The target is a DUF1654 domain-containing protein from Pseudomonas.

Target sequence: MRTSPSFSTTPPHTYERIGHRLRDLVSAPKAQRLQCVTVRRLKEEDPADWRRVINEIAGTAGVKVEDLGNEAYRIAWSDYCDY

Starting antibody Fv, numbered sequentially along each chain: VH: QVQLPESGPRLVKPSETLSLTCSVSGESVGSSIVLWTWIRQHPGKGLEWIGNIIYNGRTYYSPSLKTRLTISIDTSKNQFYLRLNSATAADTAVYYCARFEEPDYESLDDDEDPNVWGQGTTVTVSS VL: DIVMTQSPLSLPVTPGEPASISCRSSQSVLDSNGNSDLDWYLQKPGQSPQLLIYLASKRYSGVPDRFSGSGSGTYFTLKISRVEAEDVGVYYCMQDLHEPPTFGQGTKVEIK

In silico complex, binder last:
Amino acid sequence: MRTSPSFSTTPPHTYERIGHRLRDLVSAPKAQRLQCVTVRRLKEEDPADWRRVINEIAGTAGVKVEDLGNEAYRIAWSDYCDY
Amino acid sequence: QVQLPESGPRLVKPSETLSLTCSVSGESVGSSIVLWTWIRQHPGKGLEWIGNIIYNGRTYYSPSLKTRLTISIDTSKNQFYLRLNSATAADTAVYYCARFEEPDYESLDDDEDPNVWGQGTTVTVSS
Amino acid sequence: DIVMTQSPLSLPVTPGEPASISCRSSQSVLDSNGNSDLDWYLQKPGQSPQLLIYLASKRYSGVPDRFSGSGSGTYFTLKISRVEAEDVGVYYCMQDLHEPPTFGQGTKVEIK
């Protein structure tokens, strides 16, 4: 239940929304065929929450995360993804 | 520069297996983040995606062709292959191999290997 | 399968004049990055298809700036600001968000 007032310009639940969005991108058919996907922080997403989600993904066994710059990352779950 | 010539028999009898080879040059088929792809173009109809394979042998097939379709890869020969069993006249088409990758959203420069198609080979299924 | 419907299917043009081709998808091709996974290809006579536009609006390297793409979600437009004789051929839109990837039926552009 979302009931708390907010005193911040950052929308509540940004961490959870980022996680949901990235799971959608990973599960997309093209990403599943490639075994990788490129993701980027959207301007409305909190940078600290973004880094937190990326770090959690990078800590996942069998997953590689490559920093592409400009707050973009390549997430791969194949053993070979090294552009 | 990457090239993907297709080869194989140009005439196939109904009920026989359509078999094609894509010989890749200018790049190893062991490259990551690349879909080694088969696409065909029917007379008077247009383009149809058939399926793809990646370096480790994982395949994805068009649902309409899946029961008859095998795509395979041989990294030592730098080739990938199409086999379509039980050919019918509906399989008459120009067949292309192609290399698809996730686009670099920020830029594609002249030194990158873009999405590349072979020149195509016509296969006719007829008695 | 996602159906991609192009209009018109035949487009006679006069060199120097603008041309416009539309493509409609039966389902949204908007991804969770906010990009529409919609490509435009040109197949010149006797050639294989070549990529012109990707992600609905991004021109591929080396493609002249007279080509532009626009649209989002389910409706897309390819525009040629001044048609040249070398622009003849069949134009295809393609989606690759949903399985399987699908193409429009093609728009034949020819000099009238």

All structures and effects on binding described here are computed predictions, not measurements.

The first design, heavy-chain S32R + heavy-chain E102R + light-chain D96Q, is computed to bind more weakly than the starting antibody, which remains the reference. In that antibody, heavy-chain Ser32 grazes the target's Tyr83, heavy-chain Glu102 hydrogen-bonds to target Thr38, and light-chain Asp96 forms salt bridges with target Lys30 and Arg33. The variant has no reliable pose. Adding positive charge and removing negative charge may suit this basic surface poorly, but no single change can be blamed.

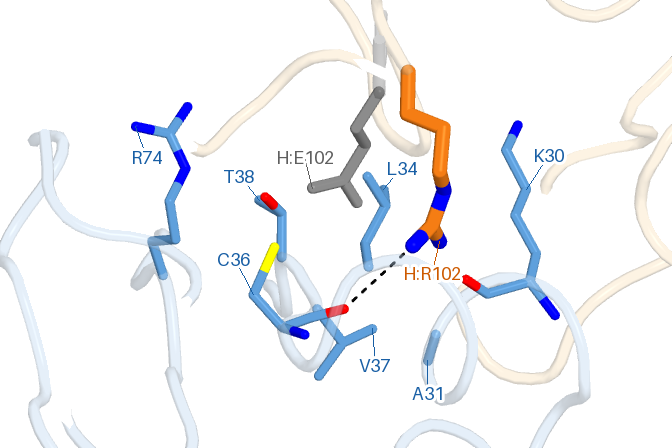
Heavy-chain E102R near target Lys30, Thr38 and Arg74, with the old side chain gray, the new one orange and target residues blue. Here and below, any dashes link polar atoms that lie close in one sampled model; only those that persist from model to model count as bonds in the text.

For heavy-chain S32Y + L35Y, the prediction is impaired binding. Both changes enlarge CDR-H1 side chains, and Leu35 ordinarily rests against the target's helical Arg33 and Leu34. Crowding is a possible cause, although the variant cannot be placed with confidence. Neither change is kept.

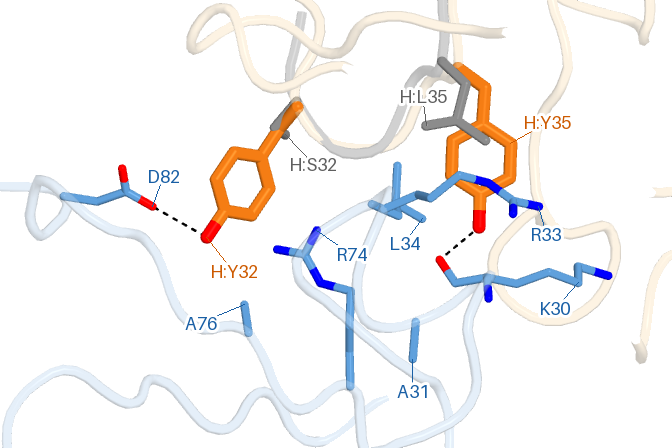
Heavy-chain L35Y and S32Y near target Arg33, Leu34 and Arg74.

With heavy-chain I33E + light-chain E99Y, predicted affinity improves greatly. In CDR-H1, Ile33 packs against the target's Cys36, Arg74 and Tyr83; glutamate keeps the Cys36 contact and forms a salt bridge with Arg74. In CDR-L3, Tyr99 retains the contact with target Pro29 and also reaches Arg33. Either change could drive the gain, which comes despite light-chain Asp96 losing its salt bridge to target Lys30. This design becomes the reference.

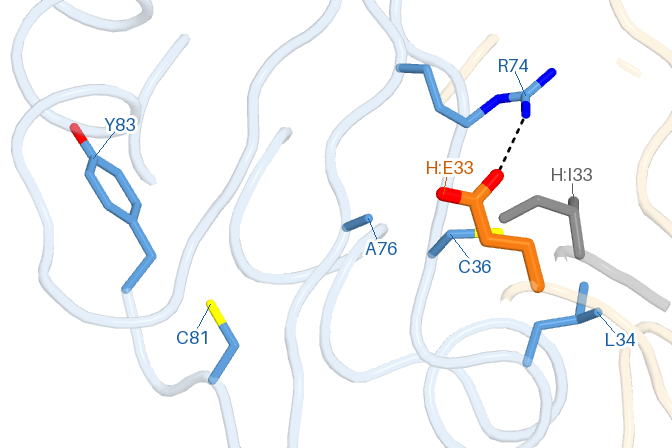
Heavy-chain I33E beside target Cys36, Arg74 and Tyr83.

Applied to the new reference, light-chain D96V is predicted to disfavor binding strongly, and is dropped. Asp96, in CDR-L3, lies against the target's Lys30 and pairs with Arg33. No dependable pose emerges for valine, whose side chain can neither balance a charge nor accept a hydrogen bond. A site between basic residues probably needs a polar partner.

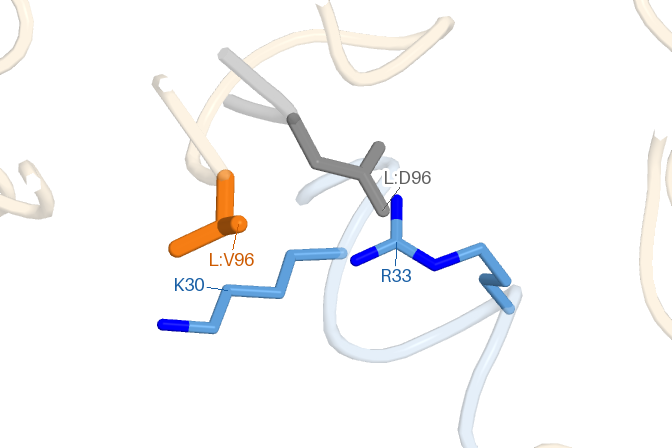
Light-chain D96V beside target Lys30 and Arg33.

In the presence of heavy-chain Y60F + light-chain D96N, modelled binding appears greatly diminished. Both original residues contact the target's Arg33: Tyr60 packs against it from CDR-H2, and Asp96 supplies a countercharge. The changes preserve approximate shape while removing a hydroxyl and a charge, yet the pose becomes uncertain. Shape alone seems insufficient here, though the two effects cannot be separated. The reference stands.

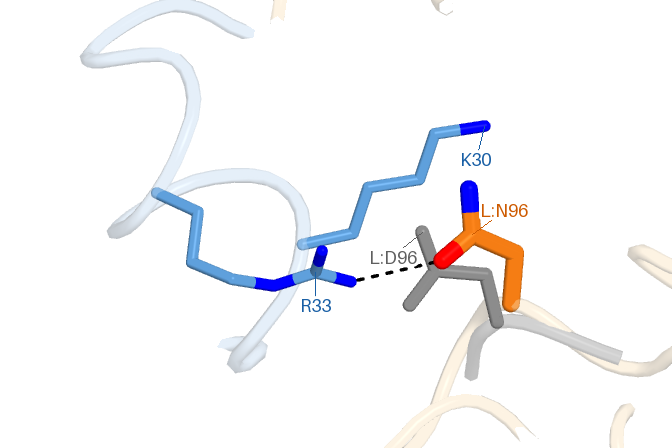
Light-chain D96N beside target Lys30 and Arg33.

Heavy-chain F100L + heavy-chain E102Y + light-chain Y99S is likely to be highly detrimental to binding. In the reference, Phe100 only brushes the target's Leu34, Glu102 hydrogen-bonds to the backbone of target Thr38, and Tyr99 covers target Pro29 and Arg33. Lost hydrogen bonding or lost packing could be responsible, but there is no trustworthy pose to decide between them. The design is set aside.

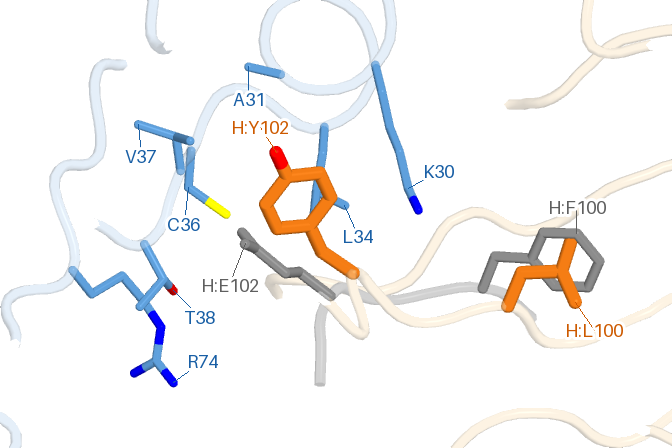
Heavy-chain E102Y and F100L near target Leu34, Val37 and Thr38.

Light-chain S32A is computed to give tighter binding. This CDR-L1 residue hydrogen-bonds to the target's Arg21 through its backbone, so the bond survives removal of the hydroxyl. Alanine no longer packs against Arg21 but stays against target Leu25, a nonpolar neighbor that plausibly prefers a methyl group. A new salt bridge between heavy-chain Arg58 and target Asp79 may also contribute. Ala32 enters the reference.

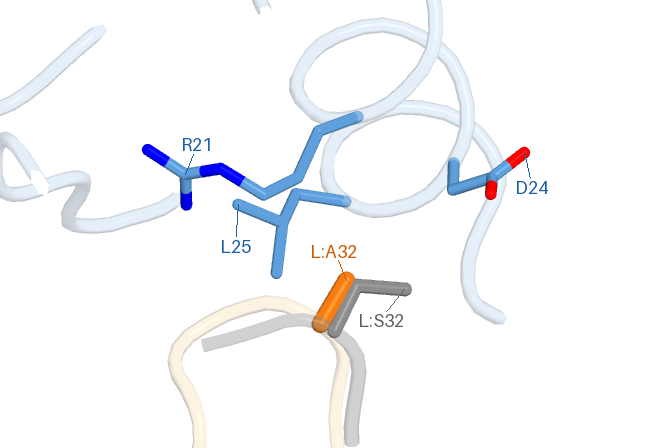
Light-chain S32A beside target Arg21, Asp24 and Leu25.

For heavy-chain R58K + light-chain D37E + light-chain D96Q, the prediction is improved binding. Lys58 gives up the salt bridge to the target's Asp79 and makes only glancing contacts. In CDR-L1, Asp37 scarcely reaches target Lys30, whereas glutamate, one methylene longer, forms a salt bridge with it. Heavy-chain Glu102 now pairs with that lysine too. Gln96 stays against Lys30 and trades the salt bridge with target Arg33 for a hydrogen bond from its own backbone.

Light-chain position 96 can therefore do without a charge in this setting, perhaps because other carboxylates now attend to Lys30. No change is tested alone, and all three pass into the reference.

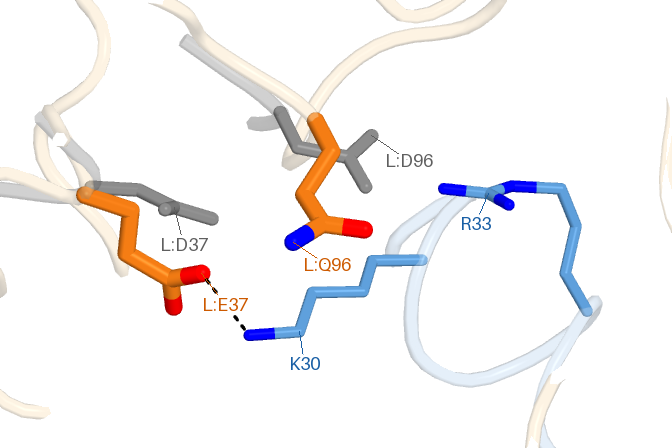
Light-chain D96Q and D37E beside target Lys30 and Arg33.

With light-chain N33Y, predicted affinity falls far below that of the reference. Asn33, in CDR-L1, links a target helix and strand: it hydrogen-bonds to Arg21 and to the Thr38 backbone while packing against Leu25. The tyrosine variant finds no convincing pose. Its ring is probably too large to reproduce the bonds of the compact amide, and asparagine stays.

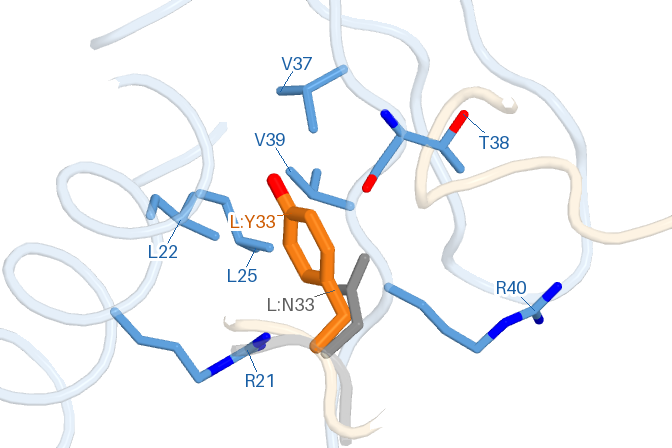
Light-chain N33Y, laid onto the earlier design's pose, near target Arg21, Leu25 and Thr38.

Applied to the reference, heavy-chain E102L + light-chain Q96D is expected to disfavor binding strongly. Glu102, in CDR-H3, pairs with the target's Lys30 and hydrogen-bonds to both the side chain and backbone of Thr38. Leucine replaces these bonds with packing against target Leu34, Cys36 and Val37. Asp96 recovers its salt bridge with target Arg33, but light-chain Glu37 and Leu97 lose their bonds to Lys30. The new contacts apparently cannot replace this polar network, and the pair is discarded.

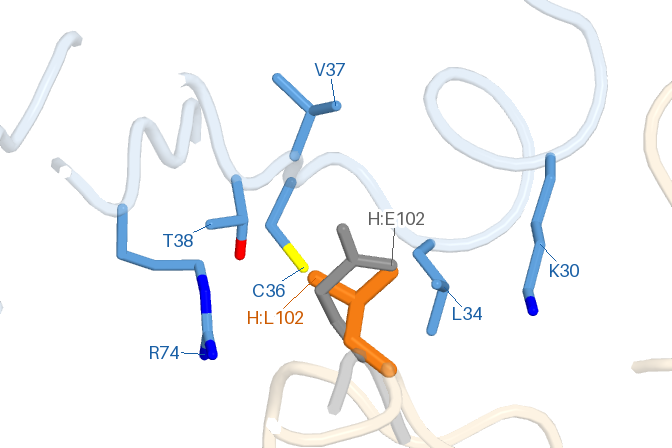
Heavy-chain E102L among target Lys30, Leu34, Cys36, Val37 and Thr38.

In the presence of heavy-chain L35F + heavy-chain D104N + light-chain Y99Q, computed binding appears much reduced. Leu35 normally packs against the target's Arg33 and Leu34, Asp104 lies at the fringe of target Arg74, and Tyr99 rests on target Pro29. The variant's placement is unresolved, leaving the cause open. As with the earlier tyrosine, an aromatic ring at heavy-chain position 35 may be too bulky. The reference is unchanged.

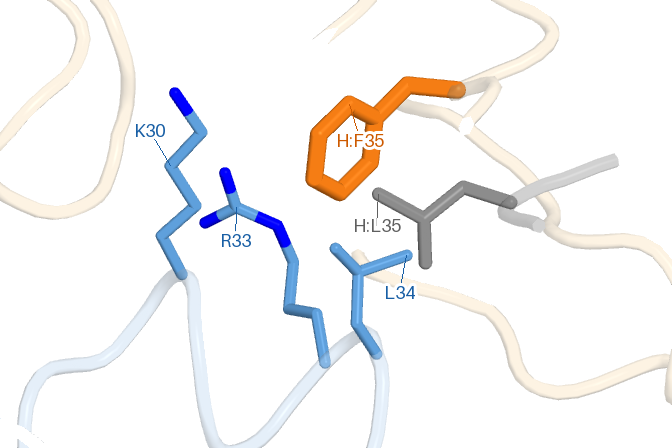
Heavy-chain L35F near target Lys30, Arg33 and Leu34.

Heavy-chain E102L alone is likely to be very detrimental to binding. Leucine merely packs against the target's Lys30, with no salt bridge and no hydrogen bonds to Thr38. A new hydrogen bond from light-chain Gln96 to target Arg33 does not compensate. Because this design isolates the change, it shows that replacing Glu102 suffices for a large predicted loss, most plausibly through removal of its carboxylate. Glutamate is retained.

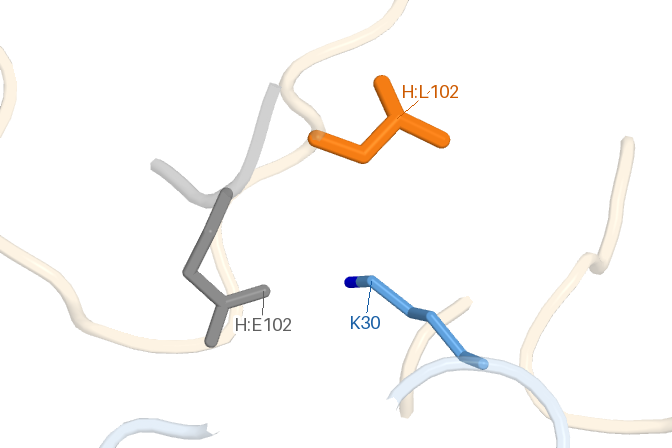
Heavy-chain E102L beside target Lys30, with the old binder laid onto the new pose.

Heavy-chain E102I is computed to give weaker binding and is not adopted. Like leucine, isoleucine touches the target's Lys30 but cannot make the polar bonds of glutamate. Here, however, heavy-chain Asp104 takes up packing and hydrogen bonding with target Thr38. This partial replacement may explain why the loss is smaller than with leucine.

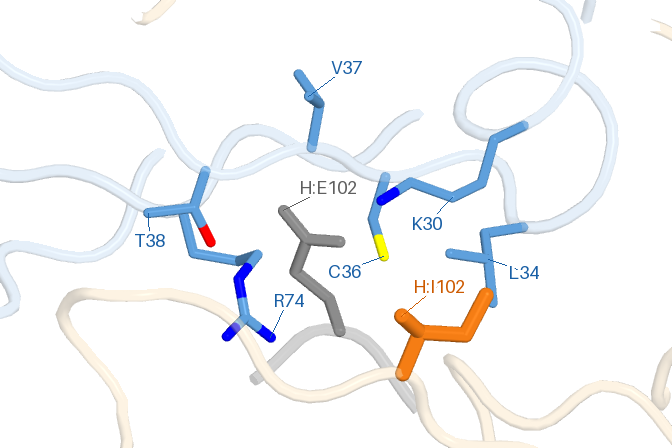
Heavy-chain E102I near target Lys30, Thr38 and Arg74.

For light-chain L97A, the prediction is severely impaired binding. Leu97, in CDR-L3, forms a backbone-to-backbone hydrogen bond with the target's Lys30. Alanine loses this bond and only skims target Pro29, while neighboring light-chain Gln96 loses its backbone bond to target Arg33. Since alanine has the same backbone groups, the effect is presumably indirect: the leucine side chain may hold the loop in position. Leu97 stays.

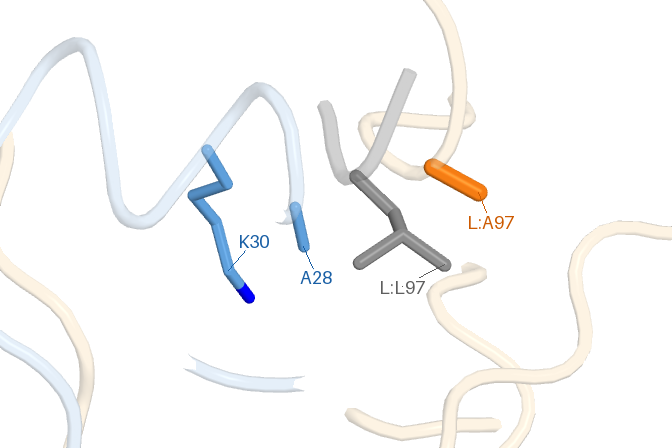
Light-chain L97A near target Ala28 and Lys30.

With heavy-chain E102G + light-chain A32F, predicted affinity drops sharply, and neither change is kept. Glycine has little contact with the target's Lys30 and Leu34 and none of the bonds to Thr38, and heavy-chain Tyr105 also leaves that threonine. Phe32 keeps the backbone bond to target Arg21 and extends its packing from Leu25 to Asp24. The missing glutamate is the likelier cause, given the earlier single changes, but phenylalanine is not tested separately.

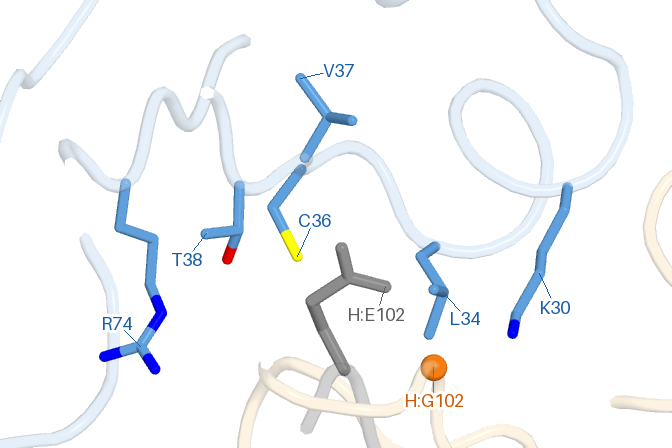
Heavy-chain E102G near target Lys30, Leu34 and Thr38.

Applied to the reference, heavy-chain V34I is predicted to be roughly binding-neutral. Valine and isoleucine at this CDR-H1 position both make only marginal contact with the target's Leu34. The added carbon evidently finds nothing further to engage, so the reference keeps valine.

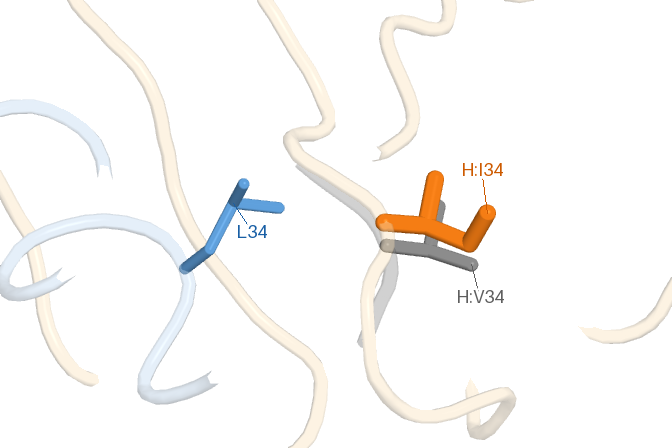
Heavy-chain V34I beside target Leu34.

In the presence of heavy-chain E102L + light-chain A32S + light-chain Q96D, modelled binding appears far weaker. Both light-chain changes restore starting residues: Ser32 again packs against the target's Arg21, and Asp96 forms salt bridges with target Lys30 and Arg33. Leu102 lies against target Leu34, Cys36 and Val37 without bonding to Thr38, and light-chain Leu97 loses its backbone bond to Lys30. Negative charge supplied from the light chain thus seems unable to stand in for heavy-chain Glu102.

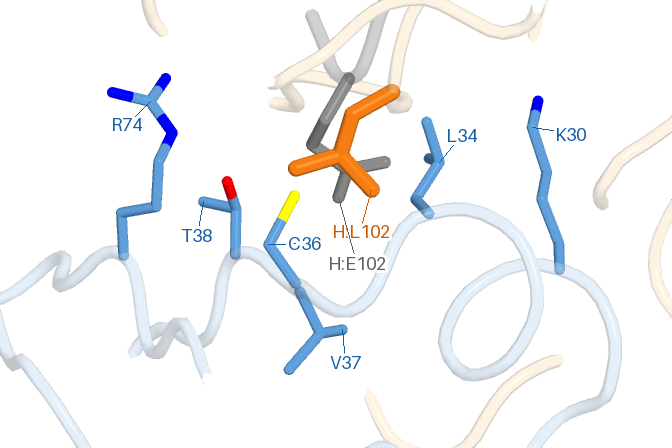
Heavy-chain E102L among target Lys30, Leu34, Cys36, Val37 and Thr38.

The best design overall is the standing reference, which carries heavy-chain I33E + R58K and light-chain S32A + D37E + D96Q + E99Y. Its interface is modelled with confidence, and it is predicted to bind far better than the starting antibody.

Final sequence: VH: QVQLPESGPRLVKPSETLSLTCSVSGESVGSSEVLWTWIRQHPGKGLEWIGNIIYNGKTYYSPSLKTRLTISIDTSKNQFYLRLNSATAADTAVYYCARFEEPDYESLDDDEDPNVWGQGTTVTVSS VL: DIVMTQSPLSLPVTPGEPASISCRSSQSVLDANGNSELDWYLQKPGQSPQLLIYLASKRYSGVPDRFSGSGSGTYFTLKISRVEAEDVGVYYCMQQLHYPPTFGQGTKVEIK

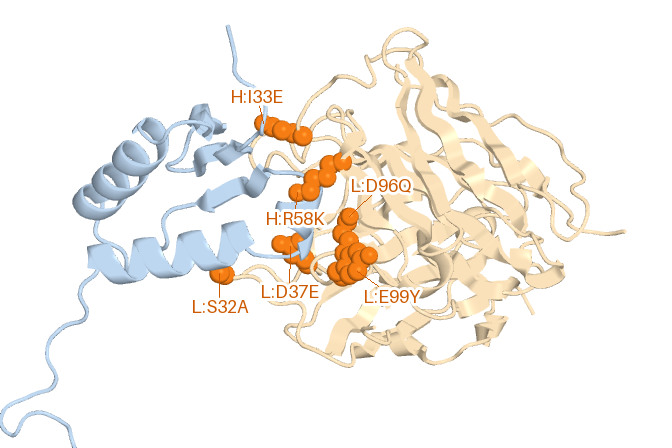
The whole final complex, with the target pale blue, the binder pale orange and side chains that differ from the start as orange spheres.

Against this target, the predictions favor carboxylates placed to reach its basic residues. Heavy-chain Glu102 is the best-supported example, pairing with target Lys30 while hydrogen-bonding to Thr38. Light-chain Glu37 also meets Lys30, and heavy-chain Glu33 and Glu106 meet target Arg74 and Arg40, respectively, although their individual contributions are untested.

Around the target's Arg21 and Leu25, the preferred light-chain residues are a small nonpolar alanine at position 32 and a compact asparagine at 33. Along the helix bearing target Lys30 and Arg33, the predictions favor leucine at light-chain position 97 and a polar residue at 96, where glutamine serves in the company of Glu37. Heavy-chain Leu35 and Tyr60 and light-chain Tyr99 supply the surrounding packing.

The changes to avoid are nonpolar replacements for heavy-chain Glu102 and, in the light chain, valine at 96, alanine at 97 and tyrosine at 33. Aromatic rings at heavy-chain position 35 are also suspect, though they appear only in combinations. Throughout, added nonpolar contact is predicted to be a poor exchange for a well-placed network of salt bridges and hydrogen bonds.